# Side-chain substitutions in a nanobody against a DUF7673 protein

A histidine on one of the target's helices was the landmark of this site, with side chains from two nanobody loops gathered around it. The target was a DUF7673 domain-containing protein from Gammaproteobacteria, possibly a single domain of it. All structures and changes in binding described here were predicted by computer, not measured.

Target sequence: MEIIINHRELAASTCIPESMKETLAVALQYCLKVAVSQDTSGARVVAQGLLSAYNGQRFQFNVSDLALLDAVLCENLLDVFRLRHLGREPHMLILNGGAVFEHLALVWGLEGQRGES

Starting nanobody: QVQLVESGGGSVQPGESLRLSCQASGRLSSINIVAWYRQAPGKQRELVARITKFGNIDYGDSAWGRFTISRDNTRNTVYLQMTSLNVEDTAVYYCNGIELKVDETIHLENYWGRGTQVTVSS

A model of the two together, with the target as the first chain:
């Protein structure tokens, strides 16, 4: 199964400023690479952040955990969060992105939580 | 480009044990999830056990309590220790690996072994 960053979906987005499209795509890719390649507390924080941006009802993120990230990783995760502010879910930028994010949840054993209030 | 090769299958009597091995040709540490599936003649392939690179384990209903999955990255091998085997465990057992590759693209690579036969008969 092959999943490619959907450059056409990103290019067609009217809610993401043209000047930001490359930066946000690179940030998403970087965070995913860290989240699946490293068994560290920082990688776990990034995985939780990605999953929260993917489905905030199932996955909650503690903002205080940003303090566990080095500067580069933190800036990239904040850029992924900016996608939500701009109205885009990060998995929609990836071909078969739902499968990618569900795979990430399995890898870390994160069962999502009901975020009801 | 990972190849998965199963071994350790064979014929045993009910109540006996077998250990299956799944050896990866590349770095096992790059494979995010390794799973054992089985398929008996005329039946659908079913999950037996799954282990992630970060140590999370799930067992299928047929394996729970009897089988143990483990992962040895230094030997590039995942094991399935099967105990208390019965005739319903007769099947071809397949090793499956899933890797999330993050390069110029982001994609899931799915790897399957050829399978190893396990036969339980008196």
């Amino acid at each position: 199964m092959e999943i490619i960053i959907n450059h056409r979906e990103l290019a067609a987005s009217t809610c993401i400023p043209e000047s930001m499209k490359e930066t946000l795509a690179v940030a998403l890719q970087y965070c995913l690479k860290v989240a699946v390649s490293q068994d560290t507390s920082g990688a776990r924080v990034v995985a939780q952040g990605l999953l929260s941006a993917y489905n905030g009802q199932r996955f909650q993120f503690n903002v205080s955990d940003l303090a566990l990230l080095d500067a580069v990783l933190c800036e990239n995760l904040l850029d992924v969060f900016r996608l939500r502010h701009l109205g885009r879910e990060p998995h929609m930028l990836i071909l078969n992105g739902g499968a990618v994010f569900e795979h990430l949840a399995l890898v870390w054993g994160l069962e999502g939580q009901r975020g009801e209030s | 480009q990972v190849q998965l090769v199963e071994s350790g299958g064979g014929s045993v009597q009910p109540g006996e044990s077998l250990r299956l091995s799944c050896q990866a040709s590349g770095r096992l540490s790059s494979i995010n999830i390794v799973a054992w599936y089985r398929q008996a003649p005329g039946k659908q392939r079913e999950l037996v056990a799954r282990i992630t690179k970060f140590g999370n384990i799930d067992y299928g209903d047929s394996a729970w309590g009897r089988f143990t999955i483990s992962r040895d990255n230094t030997r590039n091998t995942v094991y399935l220790q099967m105990t208390s085997l019965n005739v319903e465990d007769t099947a071809v057992y397949y090793c499956n690996g899933i890797e999330l590759k993050v390069d110029e693209t982001i994609h899931l690579e799915n790897y399957w072994g050829r399978g190893t036969q396990v036969t339980v008969s008196s």

Numbering runs sequentially along each chain rather than following an antibody scheme. The nanobody's CDR1 lay against that histidine, target His103. CDR2 covered the helix end around target Val107, and CDR3 reached across target Leu32, Val36 and Val100. All substitutions were in the nanobody, and each candidate was compared with the parent sequence, meaning the best design up to that point.

## p.Leu100Ile + p.Leu108Ile

In CDR3, Leu100 rested on target Val36, Val100 and His103, and Leu108 on target Ala99 and His103. Making both isoleucine left predicted binding about the same, so the parent sequence stayed. Ile100 let go of target Val100, while Ile108 picked it up in place of Ala99, and the nanobody's Asn32 lost touch with His103. The hydrophobic contacts seemed mostly to have been redistributed.

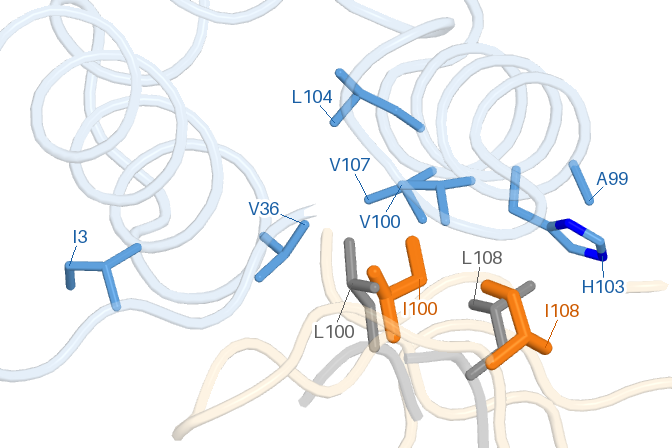
Close-up of p.Leu100Ile + p.Leu108Ile, with old side chains gray, new ones orange and target residues, including Val36, Val100 and His103, blue. Only one of the repeated predictions is pictured each time, with dashes for its possible hydrogen bonds; only those that persist from model to model count as bonds in the text.

## p.Ile98Leu + p.Ile106Phe

Ile98 leaned on target His103, while Ile106, also in CDR3, sat among target Gln29, Leu32, Ile94 and Val100. This candidate was strongly disfavored by the calculation and gave no reliable binding geometry. A phenyl ring may have fitted poorly in the space isoleucine filled, although Leu98 could also have been responsible.

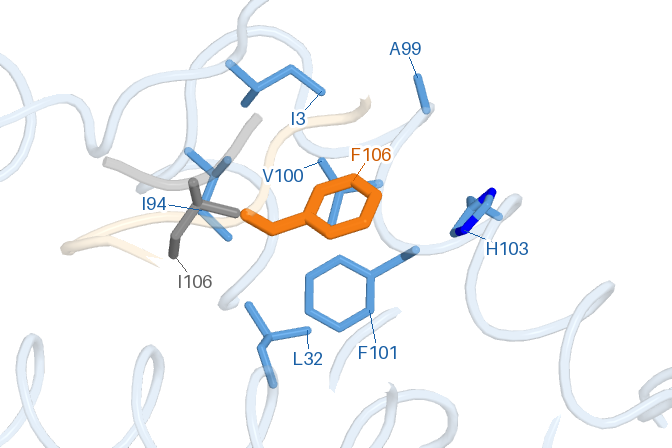
The p.Ile106Phe substitution overlaid on the parent's pose, near target Leu32, Ile94 and Val100.

## p.Asn32Thr + p.Ile98Val

Asn32 of CDR1 hydrogen-bonded to target His103 and lay against it, as did the nonpolar side chain of Ile98 without the bond. The pair was predicted to boost binding and became the parent sequence. Thr32 and Val98 preserved those interactions, and the nanobody's Val102 gained a backbone hydrogen bond to target Lys33. Compact, beta-branched side chains perhaps let the loops settle better around the histidine, but neither substitution was tested alone.

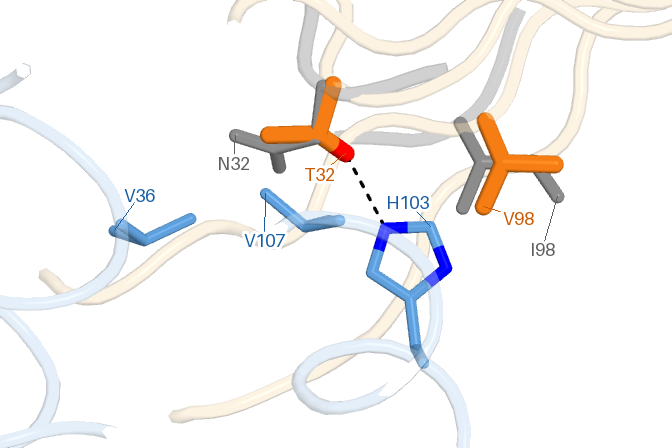
The p.Asn32Thr + p.Ile98Val substitutions beside target Val36, His103 and Val107.

## p.Phe54Lys + p.Glu104Tyr

Phe54 of CDR2 nestled against target Gln38, Asp39, Val107 and Trp108. Glu104 of CDR3 shared a backbone-to-backbone hydrogen bond with target Ile4. The candidate underperformed badly in silico, with no dependable pose. Although lysine could in principle pair with Asp39, it probably made a poor substitute for a flat, nonpolar ring. The part played by Tyr104 was unclear.

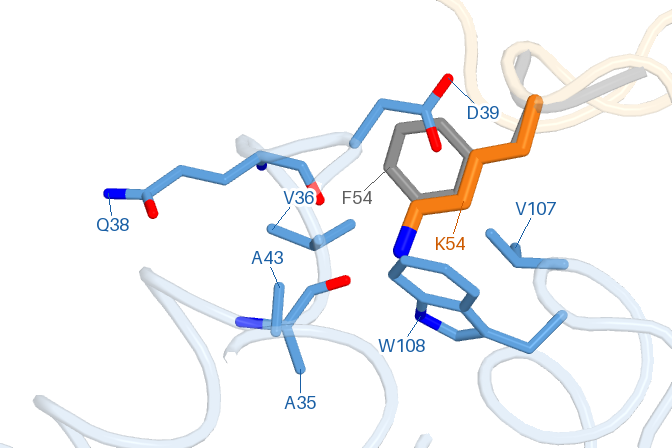
The p.Phe54Lys substitution overlaid on the parent's pose, among target Gln38, Asp39, Val107 and Trp108.

## p.Asn56Trp + p.Asp103Ile

Asn56 in CDR2 hydrogen-bonded to the backbone of target Val107 and touched Gly109. Asp103 in CDR3 formed a salt bridge with target Lys33 and a backbone hydrogen bond to Gln29. Replacing both was predicted to diminish binding sharply, and the complex could not be placed with confidence. Isoleucine could not form the salt bridge, nor was tryptophan likely to reproduce asparagine's bond, so either loss may have mattered.

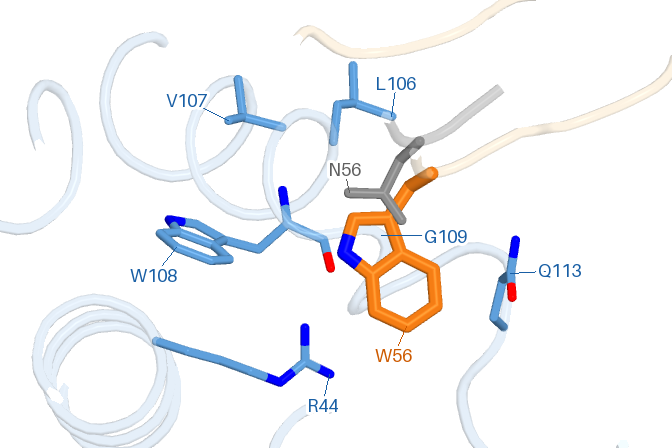
The p.Asn56Trp substitution near target Arg44, Val107, Trp108 and Gly109.

## p.Asp58Gly + p.Thr105Ser

Asp58 of CDR2 lay close to the similarly charged target Glu111, and Thr105 of CDR3 touched target Ile4. The calculation had no real preference, and the parent sequence was kept. Ser105 still reached Ile4, while Gly58 made no lasting contact. The nanobody's Arg50 gained a salt bridge with Glu111 but left target Leu106, so the electrostatic gain may have been offset by lost packing.

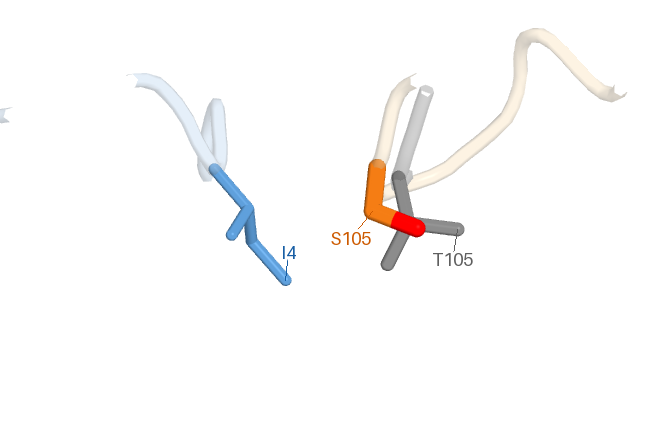
The p.Thr105Ser substitution next to target Ile4.

## p.Thr52Tyr + p.Thr105Met

Thr52 in CDR2 sat against target Val107 and hydrogen-bonded to its backbone, while Thr105 rested on target Ile4. The calculation heavily disfavored this combination. Tyr52 lay on target Leu106 and Val107 without the hydrogen bond, and Met105 only grazed target Ile3 and Ile4. The nanobody's Asn56 also lost its bond to Val107, and Arg50 left Leu106. The large ring plausibly wedged CDR2 away from the helix end.

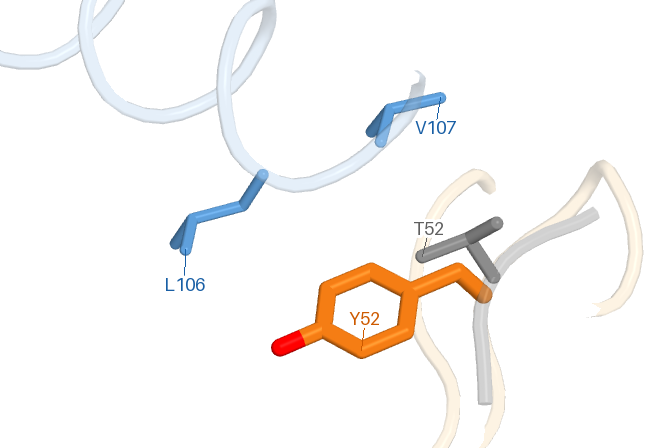
The p.Thr52Tyr substitution beside target Leu106 and Val107.

## p.Ile33Leu + p.Phe54Ile

Ile33 of CDR1 spanned target His103, Leu106 and Val107, and Phe54 covered target Gln38, Asp39, Val107 and Trp108. Predicted binding was greatly diminished. Leu33 no longer reached Val107, and Ile54 missed Gln38. The nanobody's Asn56 moved its hydrogen bond from the backbone of target Val107 to that of Leu106, and its Glu104 lost the bond to target Ile4. Both new residues were hydrophobic, which suggested that shape mattered too.

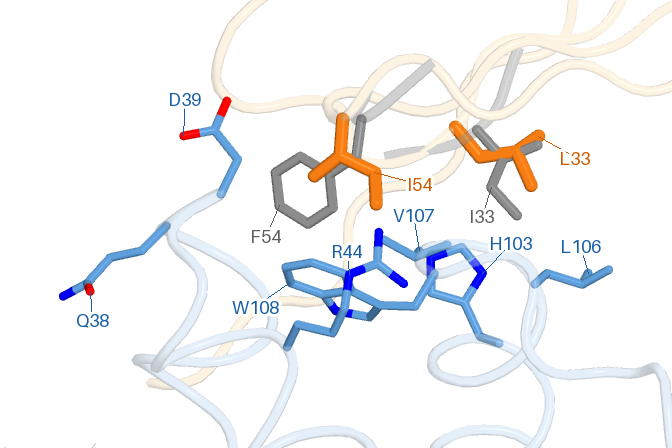
The p.Ile33Leu + p.Phe54Ile substitutions with target Gln38, His103, Leu106, Val107 and Trp108.

## p.Glu99Arg + p.Glu104Asp

In CDR3, Glu99 had no persistent target contact, and Glu104 bonded through its backbone to target Ile4. This candidate performed on a par with the parent sequence in silico and was not carried forward. Arg99 likewise stayed clear of the target, and Asp104 merely brushed target Gln29. Neither the charge at 99 nor the bond to Ile4 appeared essential.

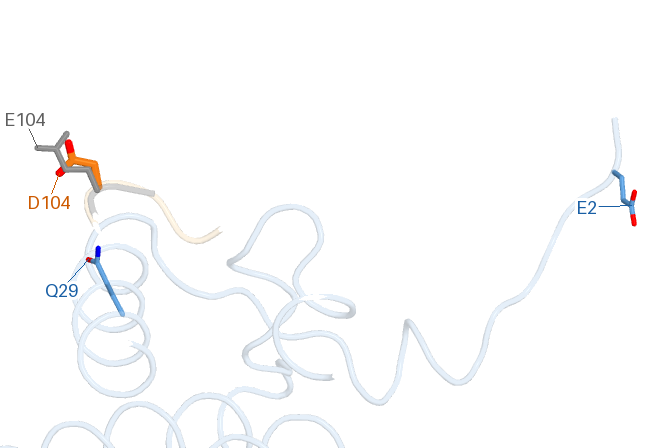
The p.Glu104Asp substitution near target Glu2 and Gln29.

## p.Phe54Gln + p.Val102Thr

Phe54 occupied its patch beside target Val107 and Trp108. Val102 of CDR3 lay on target Leu32 and Lys33, with a backbone hydrogen bond to the latter. A large drop in binding was predicted, and no trustworthy pose emerged. Both substitutions put polar groups where nonpolar surfaces had met, probably adding a cost for shedding water.

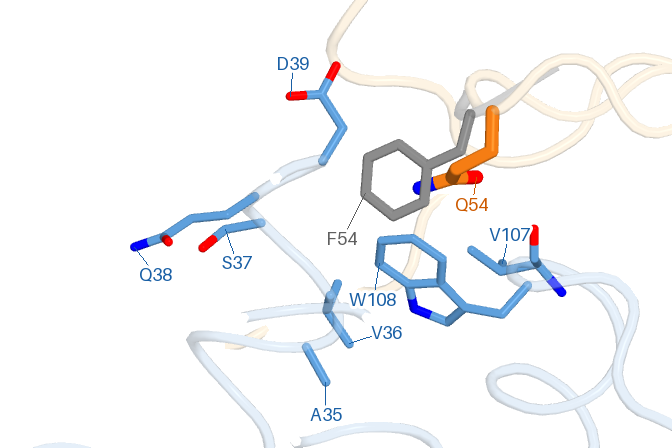
The p.Phe54Gln substitution facing target Gln38, Asp39, Val107 and Trp108.

## p.Phe54Asn + p.Ile106Val

Here the residues replaced were Phe54, against target Val107 and Trp108, and Ile106, against target Gln29, Leu32, Ile94 and Val100. The result was strongly disfavored by the calculation, which settled on no clear arrangement. Both side chains shrank, and asparagine added polarity, so two separate patches may have been left underfilled.

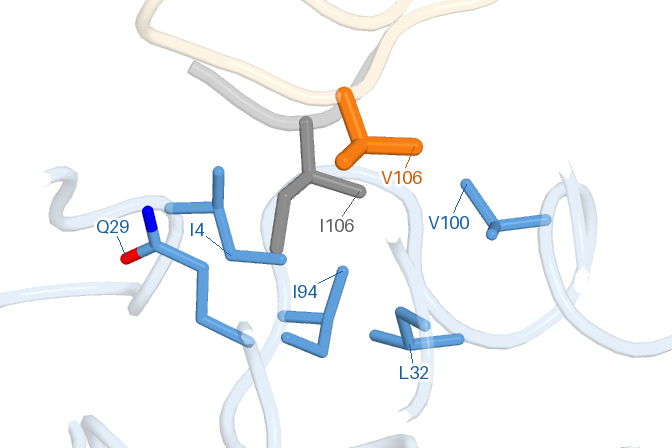
The p.Ile106Val substitution among target Gln29, Leu32, Ile94 and Val100.

## p.Phe54Tyr + p.Thr105Leu

Phe54, with its ring between target Gln38 and Trp108, gained a hydroxyl, and Thr105, on target Ile4, became leucine. In silico the candidate underperformed by a wide margin, and its docking was uncertain. The hydroxyl may have lacked room or a partner, or position 105 may have disliked a longer side chain, as was also possible with methionine. The parent's contacts did not settle which.

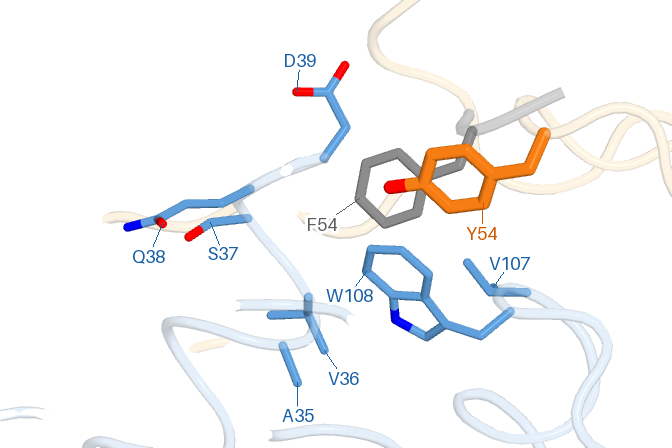
The p.Phe54Tyr substitution near target Val36, Gln38, Asp39 and Trp108.

## p.Thr52Ser + p.Asn56Tyr

Thr52 and Asn56 each hydrogen-bonded to the backbone of target Val107, with Thr52 also touching that residue and Asn56 touching Gly109. This candidate outperformed the parent sequence in silico and replaced it. Ser52 retained threonine's interactions. Tyr56 gave up the backbone bond, but hydrogen-bonded to target Arg44 and lay across Trp108 and Gly109. A broad ring with a polar tip likely suited this edge of the site, though serine may have contributed.

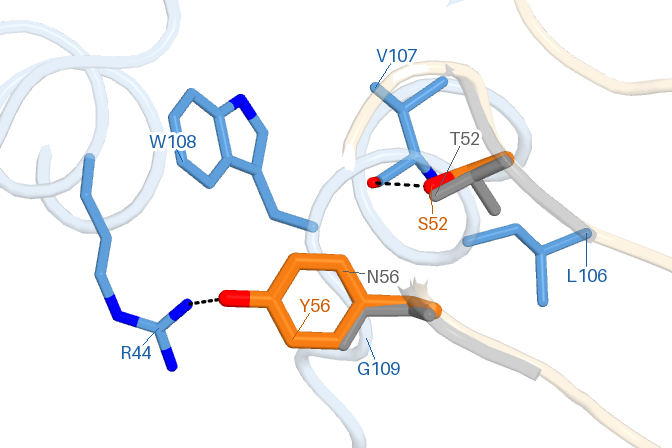
The p.Thr52Ser + p.Asn56Tyr substitutions with target Arg44, Val107, Trp108 and Gly109.

## p.Phe54Asp + p.Tyr56Glu

Both CDR2 rings touched target Trp108, with Phe54 also beside Asp39 and Tyr56 bonded to Arg44. Exchanging them for acids was predicted to diminish binding severely and left no credible pose. Any attraction to Arg44 was presumably outweighed by the loss of aromatic packing and by placing a negative charge near Asp39.

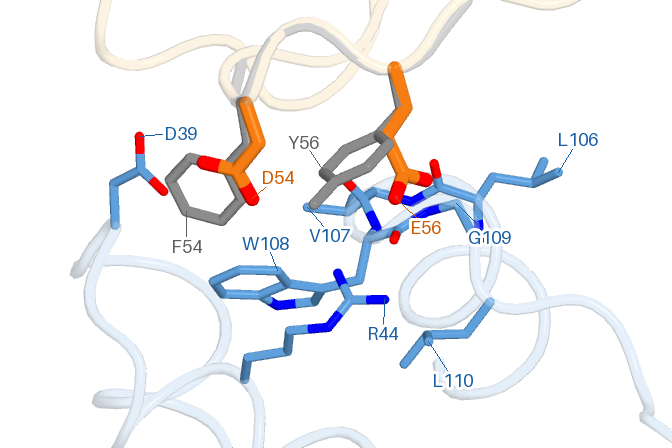
The p.Phe54Asp + p.Tyr56Glu substitutions overlaid on the parent's pose, near target Asp39, Arg44 and Trp108.

## p.Ser52Leu + p.Val102Glu

Ser52 hydrogen-bonded to the backbone of target Val107, and Val102 lay against target Gln29, Leu32 and Lys33. The calculation strongly disfavored the pair and could not position the nanobody reliably. Leucine, like tyrosine earlier, put bulk where a short hydroxyl side chain had bonded. Glutamate might have reached Lys33, but would also have brought a charge against Leu32.

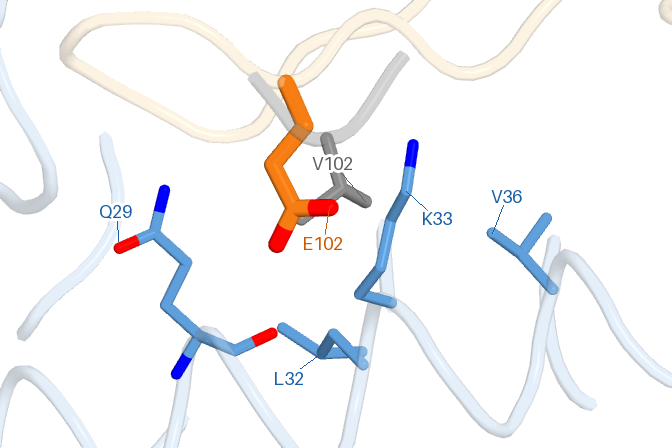
The p.Val102Glu substitution overlaid on the parent's pose, beside target Gln29, Leu32 and Lys33.

## p.Phe54Trp + p.Ile106Pro

Phe54 contacted target Gln38, Asp39, Val107 and Trp108, and Ile106 contacted target Gln29, Leu32, Ile94 and Val100. This candidate underperformed in silico. Trp54 kept the old contacts and added target Ser37, and the nanobody's Val102 gained a backbone hydrogen bond to Gln29. Pro106, however, held only Leu32 and Ile94. That thinner packing was a plausible cause, leaving tryptophan's own effect unresolved.

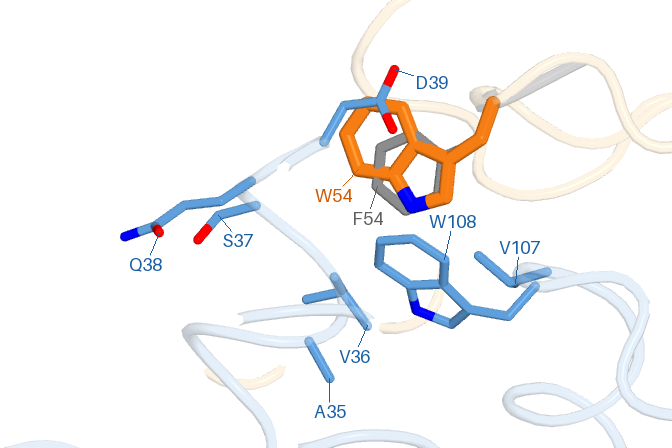
The p.Phe54Trp substitution with target Ser37, Gln38, Asp39, Val107 and Trp108.

## p.Thr32Ser + p.Phe54Leu

Thr32 touched and hydrogen-bonded to target His103, while Phe54 stretched from target Gln38 to Trp108. The substitutions were predicted to diminish binding. Ser32 kept its hold on His103, but Leu54 missed Gln38, as isoleucine had, and the nanobody shifted. Its Leu100 came off target Val100 and His103, and its Val102 off target Leu32. A new backbone hydrogen bond from nanobody Ile106 to target Asn96 apparently did not make up for this.

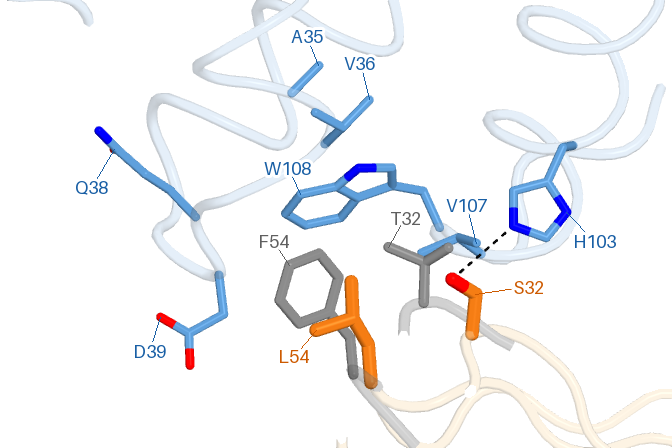
The p.Thr32Ser + p.Phe54Leu substitutions near target Gln38, His103, Val107 and Trp108.

## The final design and the target's preferences

The best design carried p.Asn32Thr + p.Thr52Ser + p.Asn56Tyr + p.Ile98Val. It far outperformed the starting nanobody in silico, and its interface was predicted with confidence.

Final nanobody: QVQLVESGGGSVQPGESLRLSCQASGRLSSITIVAWYRQAPGKQRELVARISKFGYIDYGDSAWGRFTISRDNTRNTVYLQMTSLNVEDTAVYYCNGVELKVDETIHLENYWGRGTQVTVSS

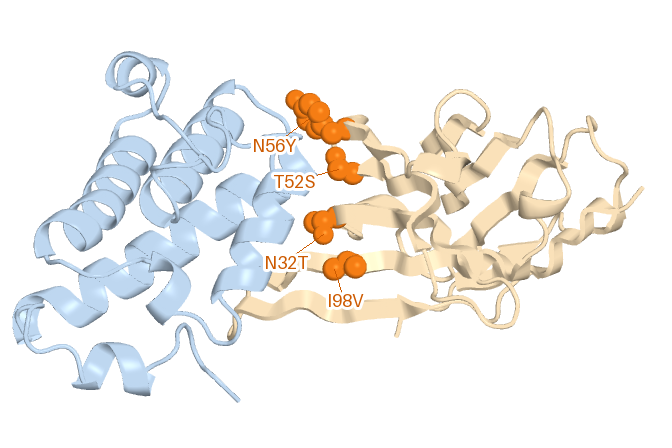
The whole final complex, with the target pale blue, the nanobody pale orange and side chains that differ from the start shown as orange spheres.

Because substitutions always came in pairs, the preferences at single positions remained inferences. Around target His103, the predictions favored a compact hydrogen-bonding residue at nanobody position 32, supported by aliphatic Ile33, Val98, Leu100 and Leu108. Isoleucine was tolerated at 100 and 108.

At the helix end formed by target Val107 and Trp108, they favored a small hydroxyl side chain at nanobody position 52, phenylalanine at 54, and tyrosine at 56 to reach target Arg44. Every candidate that replaced Phe54 fared worse, although those with tryptophan or leucine lost less than the rest.

On the surface around target Leu32, the favored nanobody residues were nonpolar Val102 and Ile106, with Asp103 retained near target Lys33. Positions 58 and 99 looked more permissive, as did conservative changes at 104 and 105.

The predictions argued against bulk at nanobody position 52, polar or charged side chains at 54 and 102, and reshaping Ile106. Overall, they favored preserving the close nonpolar fit and extending contacts at its edge.